# Tuning a nanobody against a DUF4391 protein

The starting design was a 117-residue nanobody set against a DUF4391 domain-containing protein from Clostridiaceae.

Target: MGFFEEYLVLPKSCIINARMPKKAFTDNPEFDLRKEEKSIIKEYIENIYLQYSLKPQLINIPKYEDEYIRYEEIEIIKIKITEQGKENKICDLIQKYIQYPMLIIIEFNELVKINAAIKKINKVEREKLSIEEMIYTDWINLNELTKKEKDFLRTLSINNVKTNNLFTVYEDFTNNVNSFNISKYKDVFEVKSVEDTINDIELLEKIKTIESEITTLRNNIKKESNIGAKVELNVKIKELQKKIEEIKNRLN

Starting nanobody: QVQLQESGGGLVEAGGSLRLSCLGSGLDISVMDMGWFRQAPGKEREFVASISDSGDSTNYADSVKGRFTISRDNAKNTVYLQMSSLKPEDTAVYYCAGSILKAITVWGQGTQVTVSS

Computed backbone of the complex, before any changes:
């Protein structure tokens, strides 16, 4: 049983299984892709599929639109990649140019990564959506699932989300992905209210910023030949690690 | 890689009629906006007709309005272009196209239509 059938549990009426040719992205004049971005699509993507489309008439869940957001349908995209390293950039490109809410599943061997994007109606070009937030999981090994990973994947089932309209469906998808990412810094995985999760994400963003600083400092240590300078960099790393622990203690 | 297959092209006299078909081959076109384009020798590909996924909305190039009709049969996974009152200037290779997510165009291989005077 495949990933999508096991965890998303979407109605058969939503199955599309349409291959999207890579040339349709690289040759599209409306996509303002740089040479580097076209190369990433050509070299790092094996294939792209629209696996499911959650349209109101196919899933019997109404669309939602107001002044700020538009949830006419939700798309479930599968991307097989040839090698790791560019998957987040791939998601950024796909999320930017497809004007629907999307859940992207990146596959590499037994590994999956899940991406979502929160989008708002573009104030200048109201037919387009602008990305407000990009959300990615780390790699999940389907052959070596942890308890947290199993519990998280089960929350993606359409049977476990609020189905008042397509906005509440996608909001729960993003809330569950965010809750999973927060769980890395807690003892347990739990799905909180959207409001509580937003507060925790603010703390998580602080942690991620500090982790990036630590990575930079570790790279600087590798290039440093002066022992005294290495010690100073290590002390700074320790201070940053302590700050992360303080933030972890604040997570609900 | 071919997910759309056109058929029904051929040689026809001016004033005649022809029906082109576009079959989704391993691609469910019932959920896609579909269209026909054409390309005469030495010219750029031009829009001919389009039909929404539901069939409720159609659009035509001015040069073919009143003469061509686009339709779809989702049960057969097929889109048609009924061409009537054909003119020599309609001579072209006709391409079926489908729009995935209103952004990604999938093209067929094309079928030749030749209108003799």
């Amino acid at each position: 049983m495949g990933f999508f059938e096991e965890y998303l549990v979407l109605p058969k009426s939503c199955i599309i299984n349409a291959r999207m040719p890579k040339k349709a992205f690289t040759d599209n004049p409306e996509f303002d892709l740089r040479k580097e971005e076209k190369s990433i699509i050509k070299e790092y993507i094996e294939n792209i599929y629209l696996q499911y489309s959650l349209k109101p008439q196919l899933i019997n869940i109404p669309k939602y639109e107001d002044e700020y957001i538009r949830y006419e349908e939700i798309e479930i995209i599968k991307i097989k990649i040839t090698e790791q390293g560019k998957e987040n950039k791939i998601c950024d490109l796909i999320q930017k140019y497809i004007q629907y809410p999307m859940l992207i599943i990146i596959e590499f061997n037994e590994l999956v990564k899940i991406n979502a994007a929160i989008k708002k109606i573009n104030k200048v070009e109201r037919e387009k959506l602008s990305i407000e937030e990009m959300i990615y999981t780390d790699w999940i090994n389907l052959n070596e699932l942890t308890k947290k990973e199993k519990d998280f994947l089960r929350t993606l089932s359409i049977n476990n989300v609020k189905t008042n309209n397509l906005f509440t469906v996608y909001e729960d998808f993003t809330n569950n992905v965010n809750s999973f990412n927060i769980s890395k810094y807690k003892d347990v995985f739990e799905v909180k209210s959207v409001e509580d999760t937003i507060n925790d994400i603010e703390l998580l963003e602080k942690i991620k910023t500090i982790e990036s600083e630590i990575t930079t400092l570790r790279n600087n240590i590798k290039k440093e030949s002066n022992i005294g300078a290495k010690v100073e960099l290590n002390v700074k790393i320790k201070e940053l690690q302590k700050k992360i622990e303080e933030i972890k203690n604040r997570l609900n | 890689q071919v997910q759309l297959q056109e058929s029904g092209g051929g040689l026809v006299e001016a004033g005649g009629s022809l029906r082109l078909s576009c079959l989704g081959s391993g691609l469910d076109i019932s959920v896609m906006d579909m269209g026909w384009f054409r390309q005469a020798p030495g010219k750029e590909r031009e829009f001919v007709a389009s039909i929404s996924d539901s069939g409720d909305s159609t659009n035509y190039a001015d040069s073919v309005k009143g003469r061509f009709t686009i339709s779809r049969d989702n049960a057969k996974n097929t889109v048609y272009l009924q061409m009537s009152s054909l003119k020599p200037e309609d001579t072209a290779v006709y391409y079926c196209a489908g729009s995935i997510l209103k952004a990604i165009t999938v093209w067929g291989q094309g079928t030749q239509v030749t209108v003799s005077s």

All structures and binding effects here were computed, not measured. Numbering runs sequentially along each chain, without an antibody scheme.

The nanobody's CDR3 loop lay on a largely hydrophobic surface. Its I100 met target M20, L101 sat among target L50, E75, I98 and Y100, and I104 rested against target M20, F25, F31 and I98. Nearby, CDR1 touched target I16 and A18, while framework residues Q1 and Q3 hydrogen-bonded to target R19. Each step mutated the best design so far, called the template.

## Step 1: I100Y and K102I

Binder I100 leaned on target M20, and K102 grazed target Y100. Modeling suggested that, upon these mutations, the binder lost much of its affinity. No reliable pose emerged, so contacts cannot explain the loss, though tyrosine may have been too bulky. The starting design remained the template.

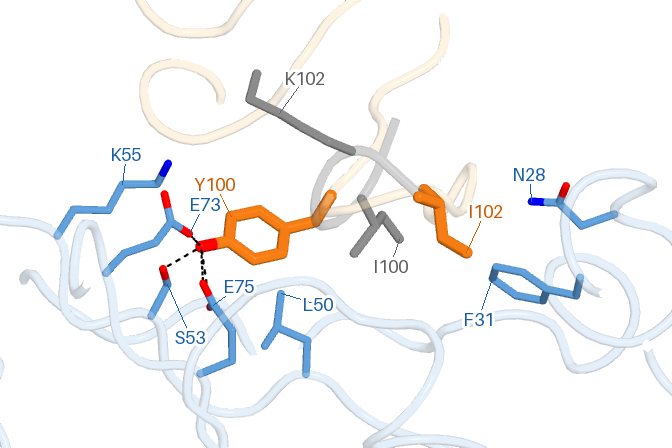
I100Y and K102I near target F31, L50 and E75, with old side chains gray, new ones orange and target residues blue. Dashes in these pictures mark polar contacts in a single prediction; a bond that most other predictions lack is treated as absent in the text.

## Step 2: D28N and I100L

Binder D28 brushed target I16, while I100 lay against target M20. With both mutations, the modeled complex seemed more tightly bound, and it became the template. L100 now met target A18, while binder N28 still only brushed I16. Leucine's different branching may fit better, although removing aspartate's charge could also have helped.

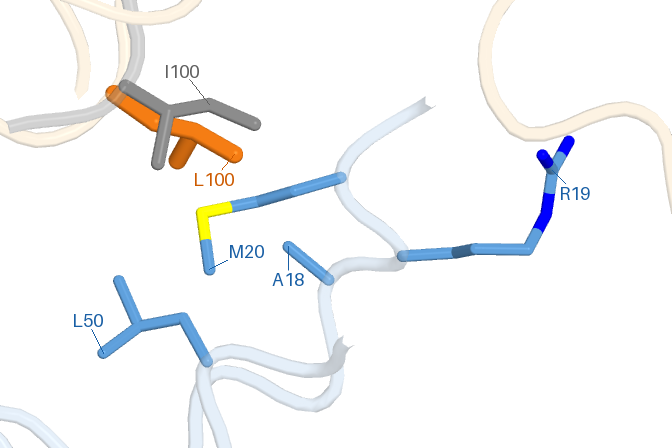
I100L beside target A18, R19, M20 and L50.

## Step 3: D53Y and S54T

Neither CDR2 residue had a lasting contact with the target. In the prediction, mutating the pair seemed to help binding, and both changes were kept. Y53 lay against target K55 and hydrogen-bonded to Q57, which T54 skimmed. Binder N28 also gained hydrogen bonds to the backbone of target I15 and I16. Tyrosine's reach probably gave CDR2 a foothold.

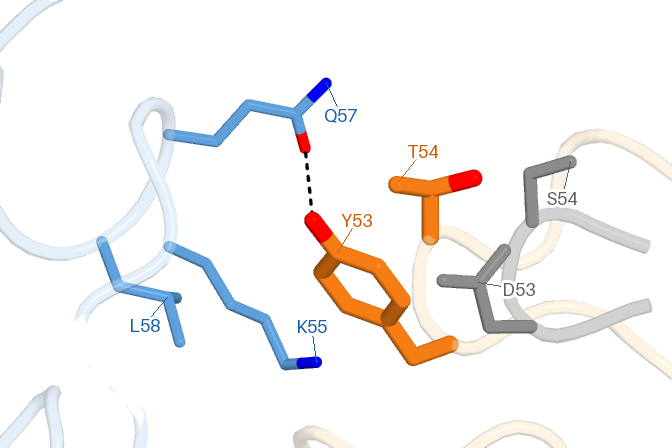
D53Y and S54T beside target K55, Q57 and L58.

## Step 4: N28L and L100F

Binder N28 held those backbone bonds, and L100 now contacted target A18, M20 and L50. With these mutations installed, the nanobody was predicted to be a far inferior binder, so the template stood. L28 touched target I16 but made neither bond, F100 kept only M20, and the framework's hydrogen bonds to target R19 vanished. Leucine's side chain cannot hydrogen-bond, and the aromatic ring may have shifted the binder.

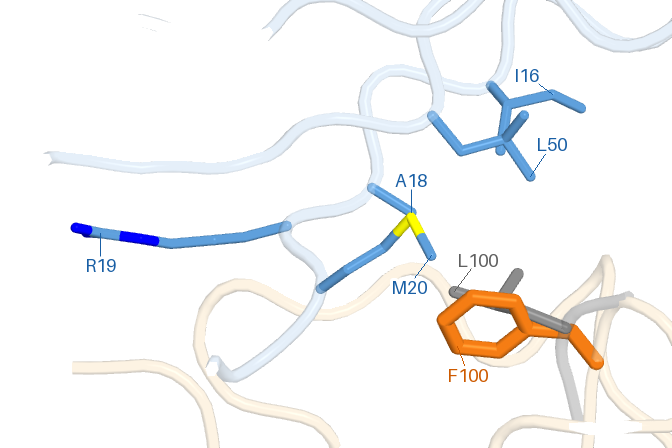
L100F among target A18, R19, M20 and L50.

## Step 5: Y53T and L100T

Binder Y53 engaged target K55 and Q57, while L100 spanned target A18, M20 and L50. With threonine at both positions, the design ended up binding far worse in the model and was dropped. T53 lost steady contact, and T100 retained only A18. Threonine was probably too short for one or both jobs.

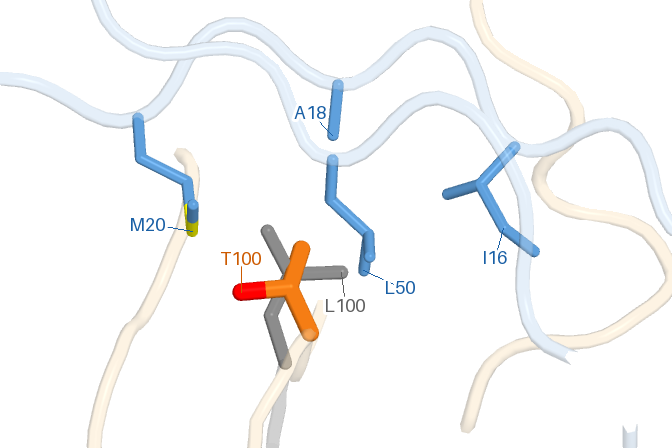
L100T near target I16, A18, M20 and L50.

## Step 6: N28V and L101E

Binder N28 bonded to the target backbone, and L101 nestled among target M20, L50, E75 and I98. The mutations rendered the binder far less potent in predicted binding and were discarded. There was no dependable pose to inspect, but a negative charge among hydrophobic residues and beside target E75 would plausibly be costly.

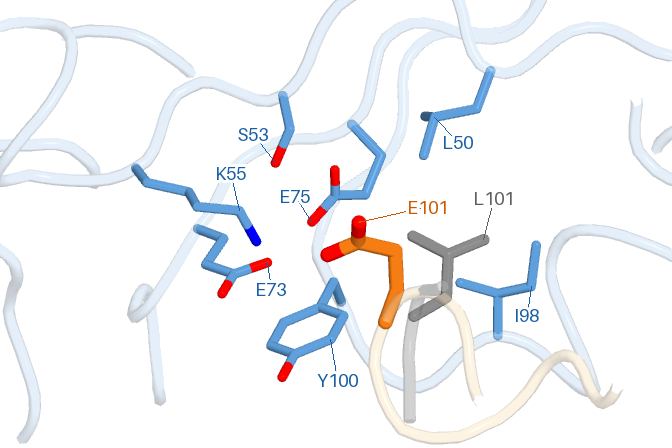
L101E near target L50, E73, E75 and I98.

## Step 7: L27E, Y53W and I104L

Binder L27 touched target I16 and A18, Y53 engaged target K55 and Q57, and I104 met target M20, A24, F25 and F31. Modeling suggested a large loss of affinity, leaving the template unchanged.

L104 kept the same neighbors, but E27 merely grazed target R19, and the framework bonds to R19 disappeared. W53 reached target K55 and L58 without bonding to Q57. Putting a charge at a hydrophobic contact makes L27E a suspect, though it was never tested alone.

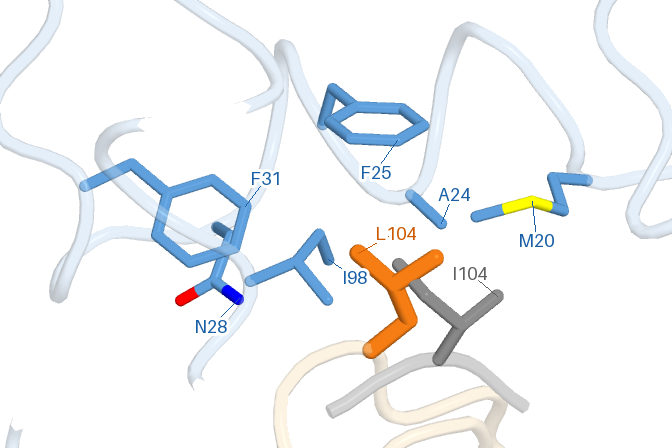
I104L among target M20, A24, F25 and F31.

## Step 8: G26Y, N28M and V31D

In CDR1, G26 skimmed target I16 and N17, N28 bonded to the target backbone, and V31 touched target I16 and L58. With these mutations, the computed complex seemed more loosely bound, and none was kept. D31 formed a salt bridge with target K55, but M28 lost steady contact and Y26 only brushed N17. The new charge pair apparently could not make up for the lost hydrogen bonds and packing.

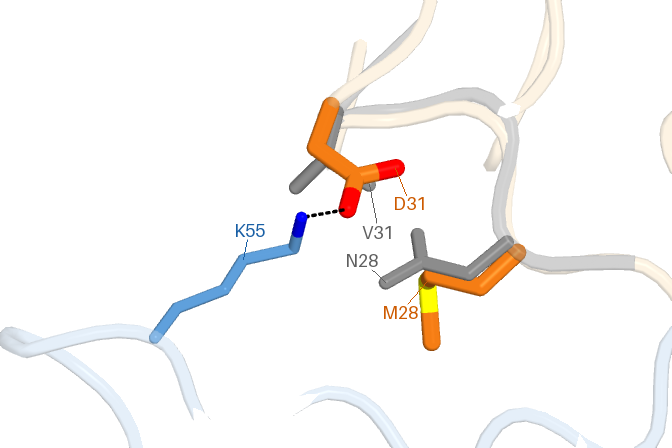
V31D and N28M with target K55, the old binder overlaid on the new pose.

## Step 9: G26Q, N28V, L101H and A103Q

Binder G26 and N28 lay along target I16, and L101 occupied its hydrophobic site. A103 touched target F31 and made a backbone hydrogen bond to target N28. The combination seemed to hurt predicted binding badly and was rejected. Without a trustworthy pose the cause is uncertain, though, as in step 6, the binder gave up its N28 amide and made position 101 more polar.

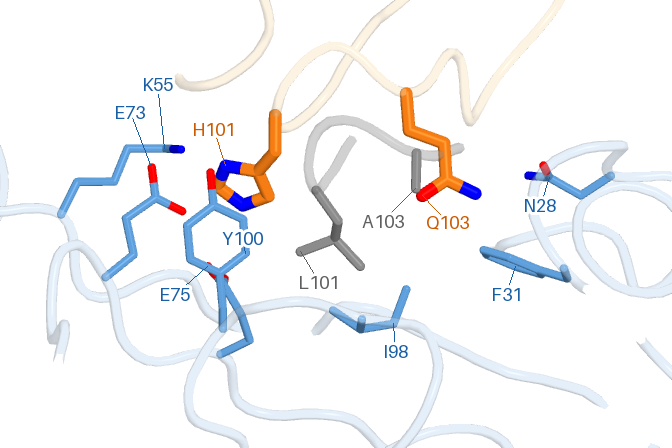
L101H and A103Q near target N28, F31, E75 and I98, with the variant overlaid on the template's pose.

## Step 10: G26Y and I104R

Binder G26 hardly met the target, whereas I104 pressed against target M20, A24, F25 and F31. With both mutations installed, the nanobody was expected to be a much poorer binder, and the template stayed. The variant could not be placed reliably. Long, charged arginine probably suits that nonpolar patch badly.

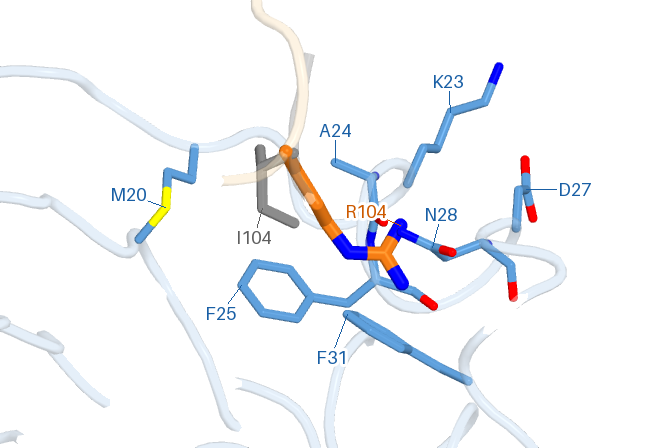
I104R near target M20, A24, F25 and F31, with the variant overlaid on the template's pose.

## Step 11: S30G, V31P and S99K

Binder V31 touched target I16 and L58, while neither serine made steady contact. The design ended up binding better in the prediction and became the template.

P31 kept valine's partners, added target C14 and made a backbone hydrogen bond to target K55. Binder M32 also reached I16, although Y53 traded its hydrogen bond to target Q57 for packing. G30 and K99 stayed off the interface. Proline's rigidity beside a flexible glycine may have settled CDR1 into a closer fit.

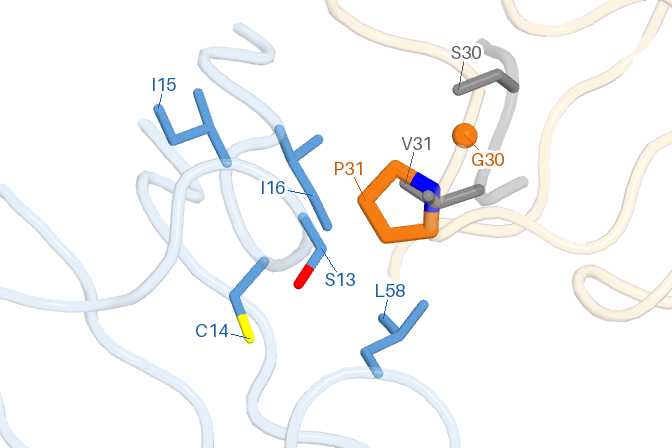
V31P and S30G near target C14, I16 and L58.

## Step 12: P31Y and T54L

Binder P31 held those new contacts, and T54 rested on target Q57. The mutations left the binder far less potent in modeled binding, so neither carried forward. Y31 hydrogen-bonded to the backbone of target S13 but lost C14 and K55, while L54 disengaged. Binder N28 also lost its bond to target I15, suggesting that the larger residue at 31 disturbed the loop.

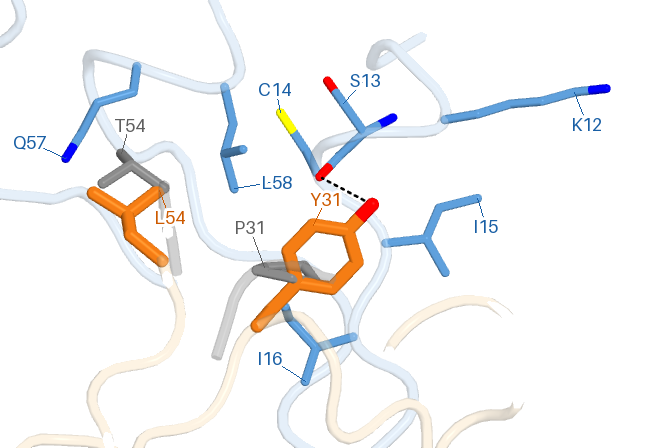
P31Y and T54L near target S13, I16, Q57 and L58.

## Step 13: L27V, M32L, S57T and A103G

Binder L27 touched target A18, M32 touched target I16, and S57 had no steady partner. A103 met target N28 and F31. Modeling suggested that the binder gained affinity, and all four mutations entered the template.

V27 contacted both I16 and A18, L32 kept I16, and T57 remained uninvolved. G103 preserved the backbone bond to target N28 but no longer touched F31. Compact valine may sit more snugly, but these small contact changes do not clearly explain the gain.

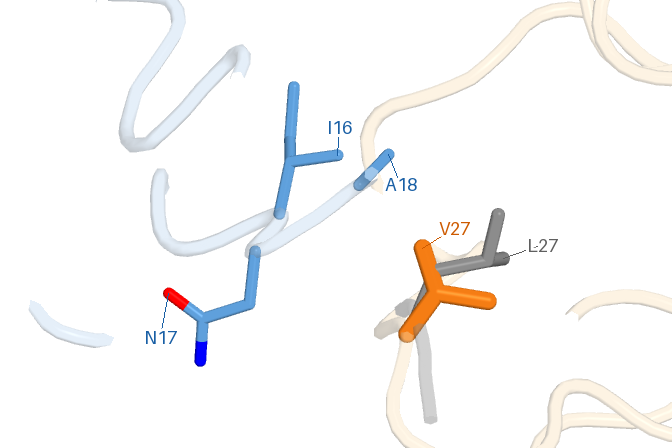
L27V beside target I16, N17 and A18.

## Step 14: L32I, Y53G, L101M and I104V

Binder L32 touched target I16, Y53 lay across target K55, Q57 and L58, and L101 and I104 covered the hydrophobic surface around target M20. With these mutations, the predicted complex seemed far more loosely bound, and the template was retained.

I32 kept its contact, but G53 had none and V104 made only glancing ones. M101 exchanged target L50 and Y100 for I77. Shrinking residues 53 and 104 probably removed too much packing.

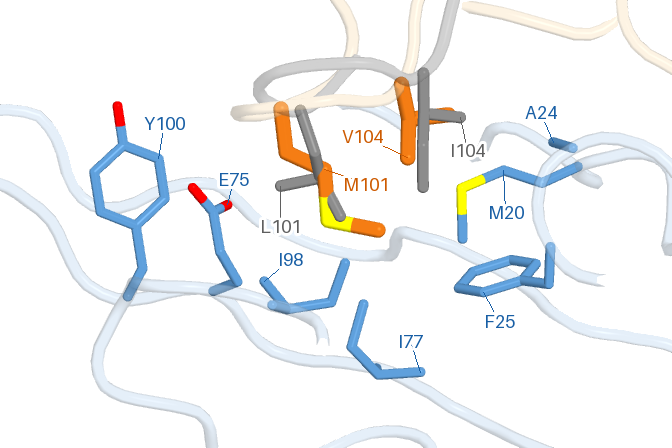
L101M and I104V near target M20, A24, I77 and I98.

## What this target wants

The best design came from step 13, with a confidently modeled interface and far better predicted binding than the start. It carried L27V, D28N, S30G, V31P, M32L, D53Y, S54T, S57T, S99K, I100L and A103G.

Final nanobody: QVQLQESGGGLVEAGGSLRLSCLGSGVNIGPLDMGWFRQAPGKEREFVASISYTGDTTNYADSVKGRFTISRDNAKNTVYLQMSSLKPEDTAVYYCAGKLLKGITVWGQGTQVTVSS

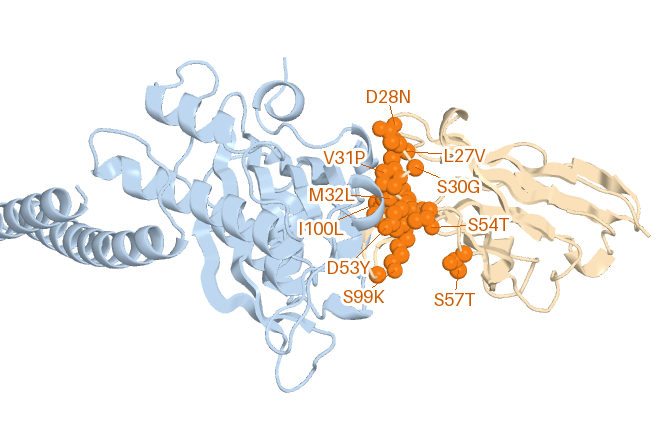
The final complex, with the target pale blue, the binder pale orange and side chains that differ from the start as orange spheres.

The predictions favor medium-sized aliphatic side chains in CDR3: L100, L101 and I104, covering target M20, F25, F31, L50 and I98. In CDR1 they favor asparagine at 28, bonding to the backbone of target I15 and I16, with nonpolar V27, P31 and L32 around I16. Binder Y53 adds a ring against target K55, Q57 and L58, while binder Q3 and G103 hydrogen-bond to target R19 and N28, respectively.

Because mutations always came in groups, each preference is an inference. Still, the predictions argue against aromatics or threonine at binder position 100, charges at 27, 101 or 104, hydrophobic replacements at 28, tyrosine or aspartate at 31, and smaller side chains at 53 or 104.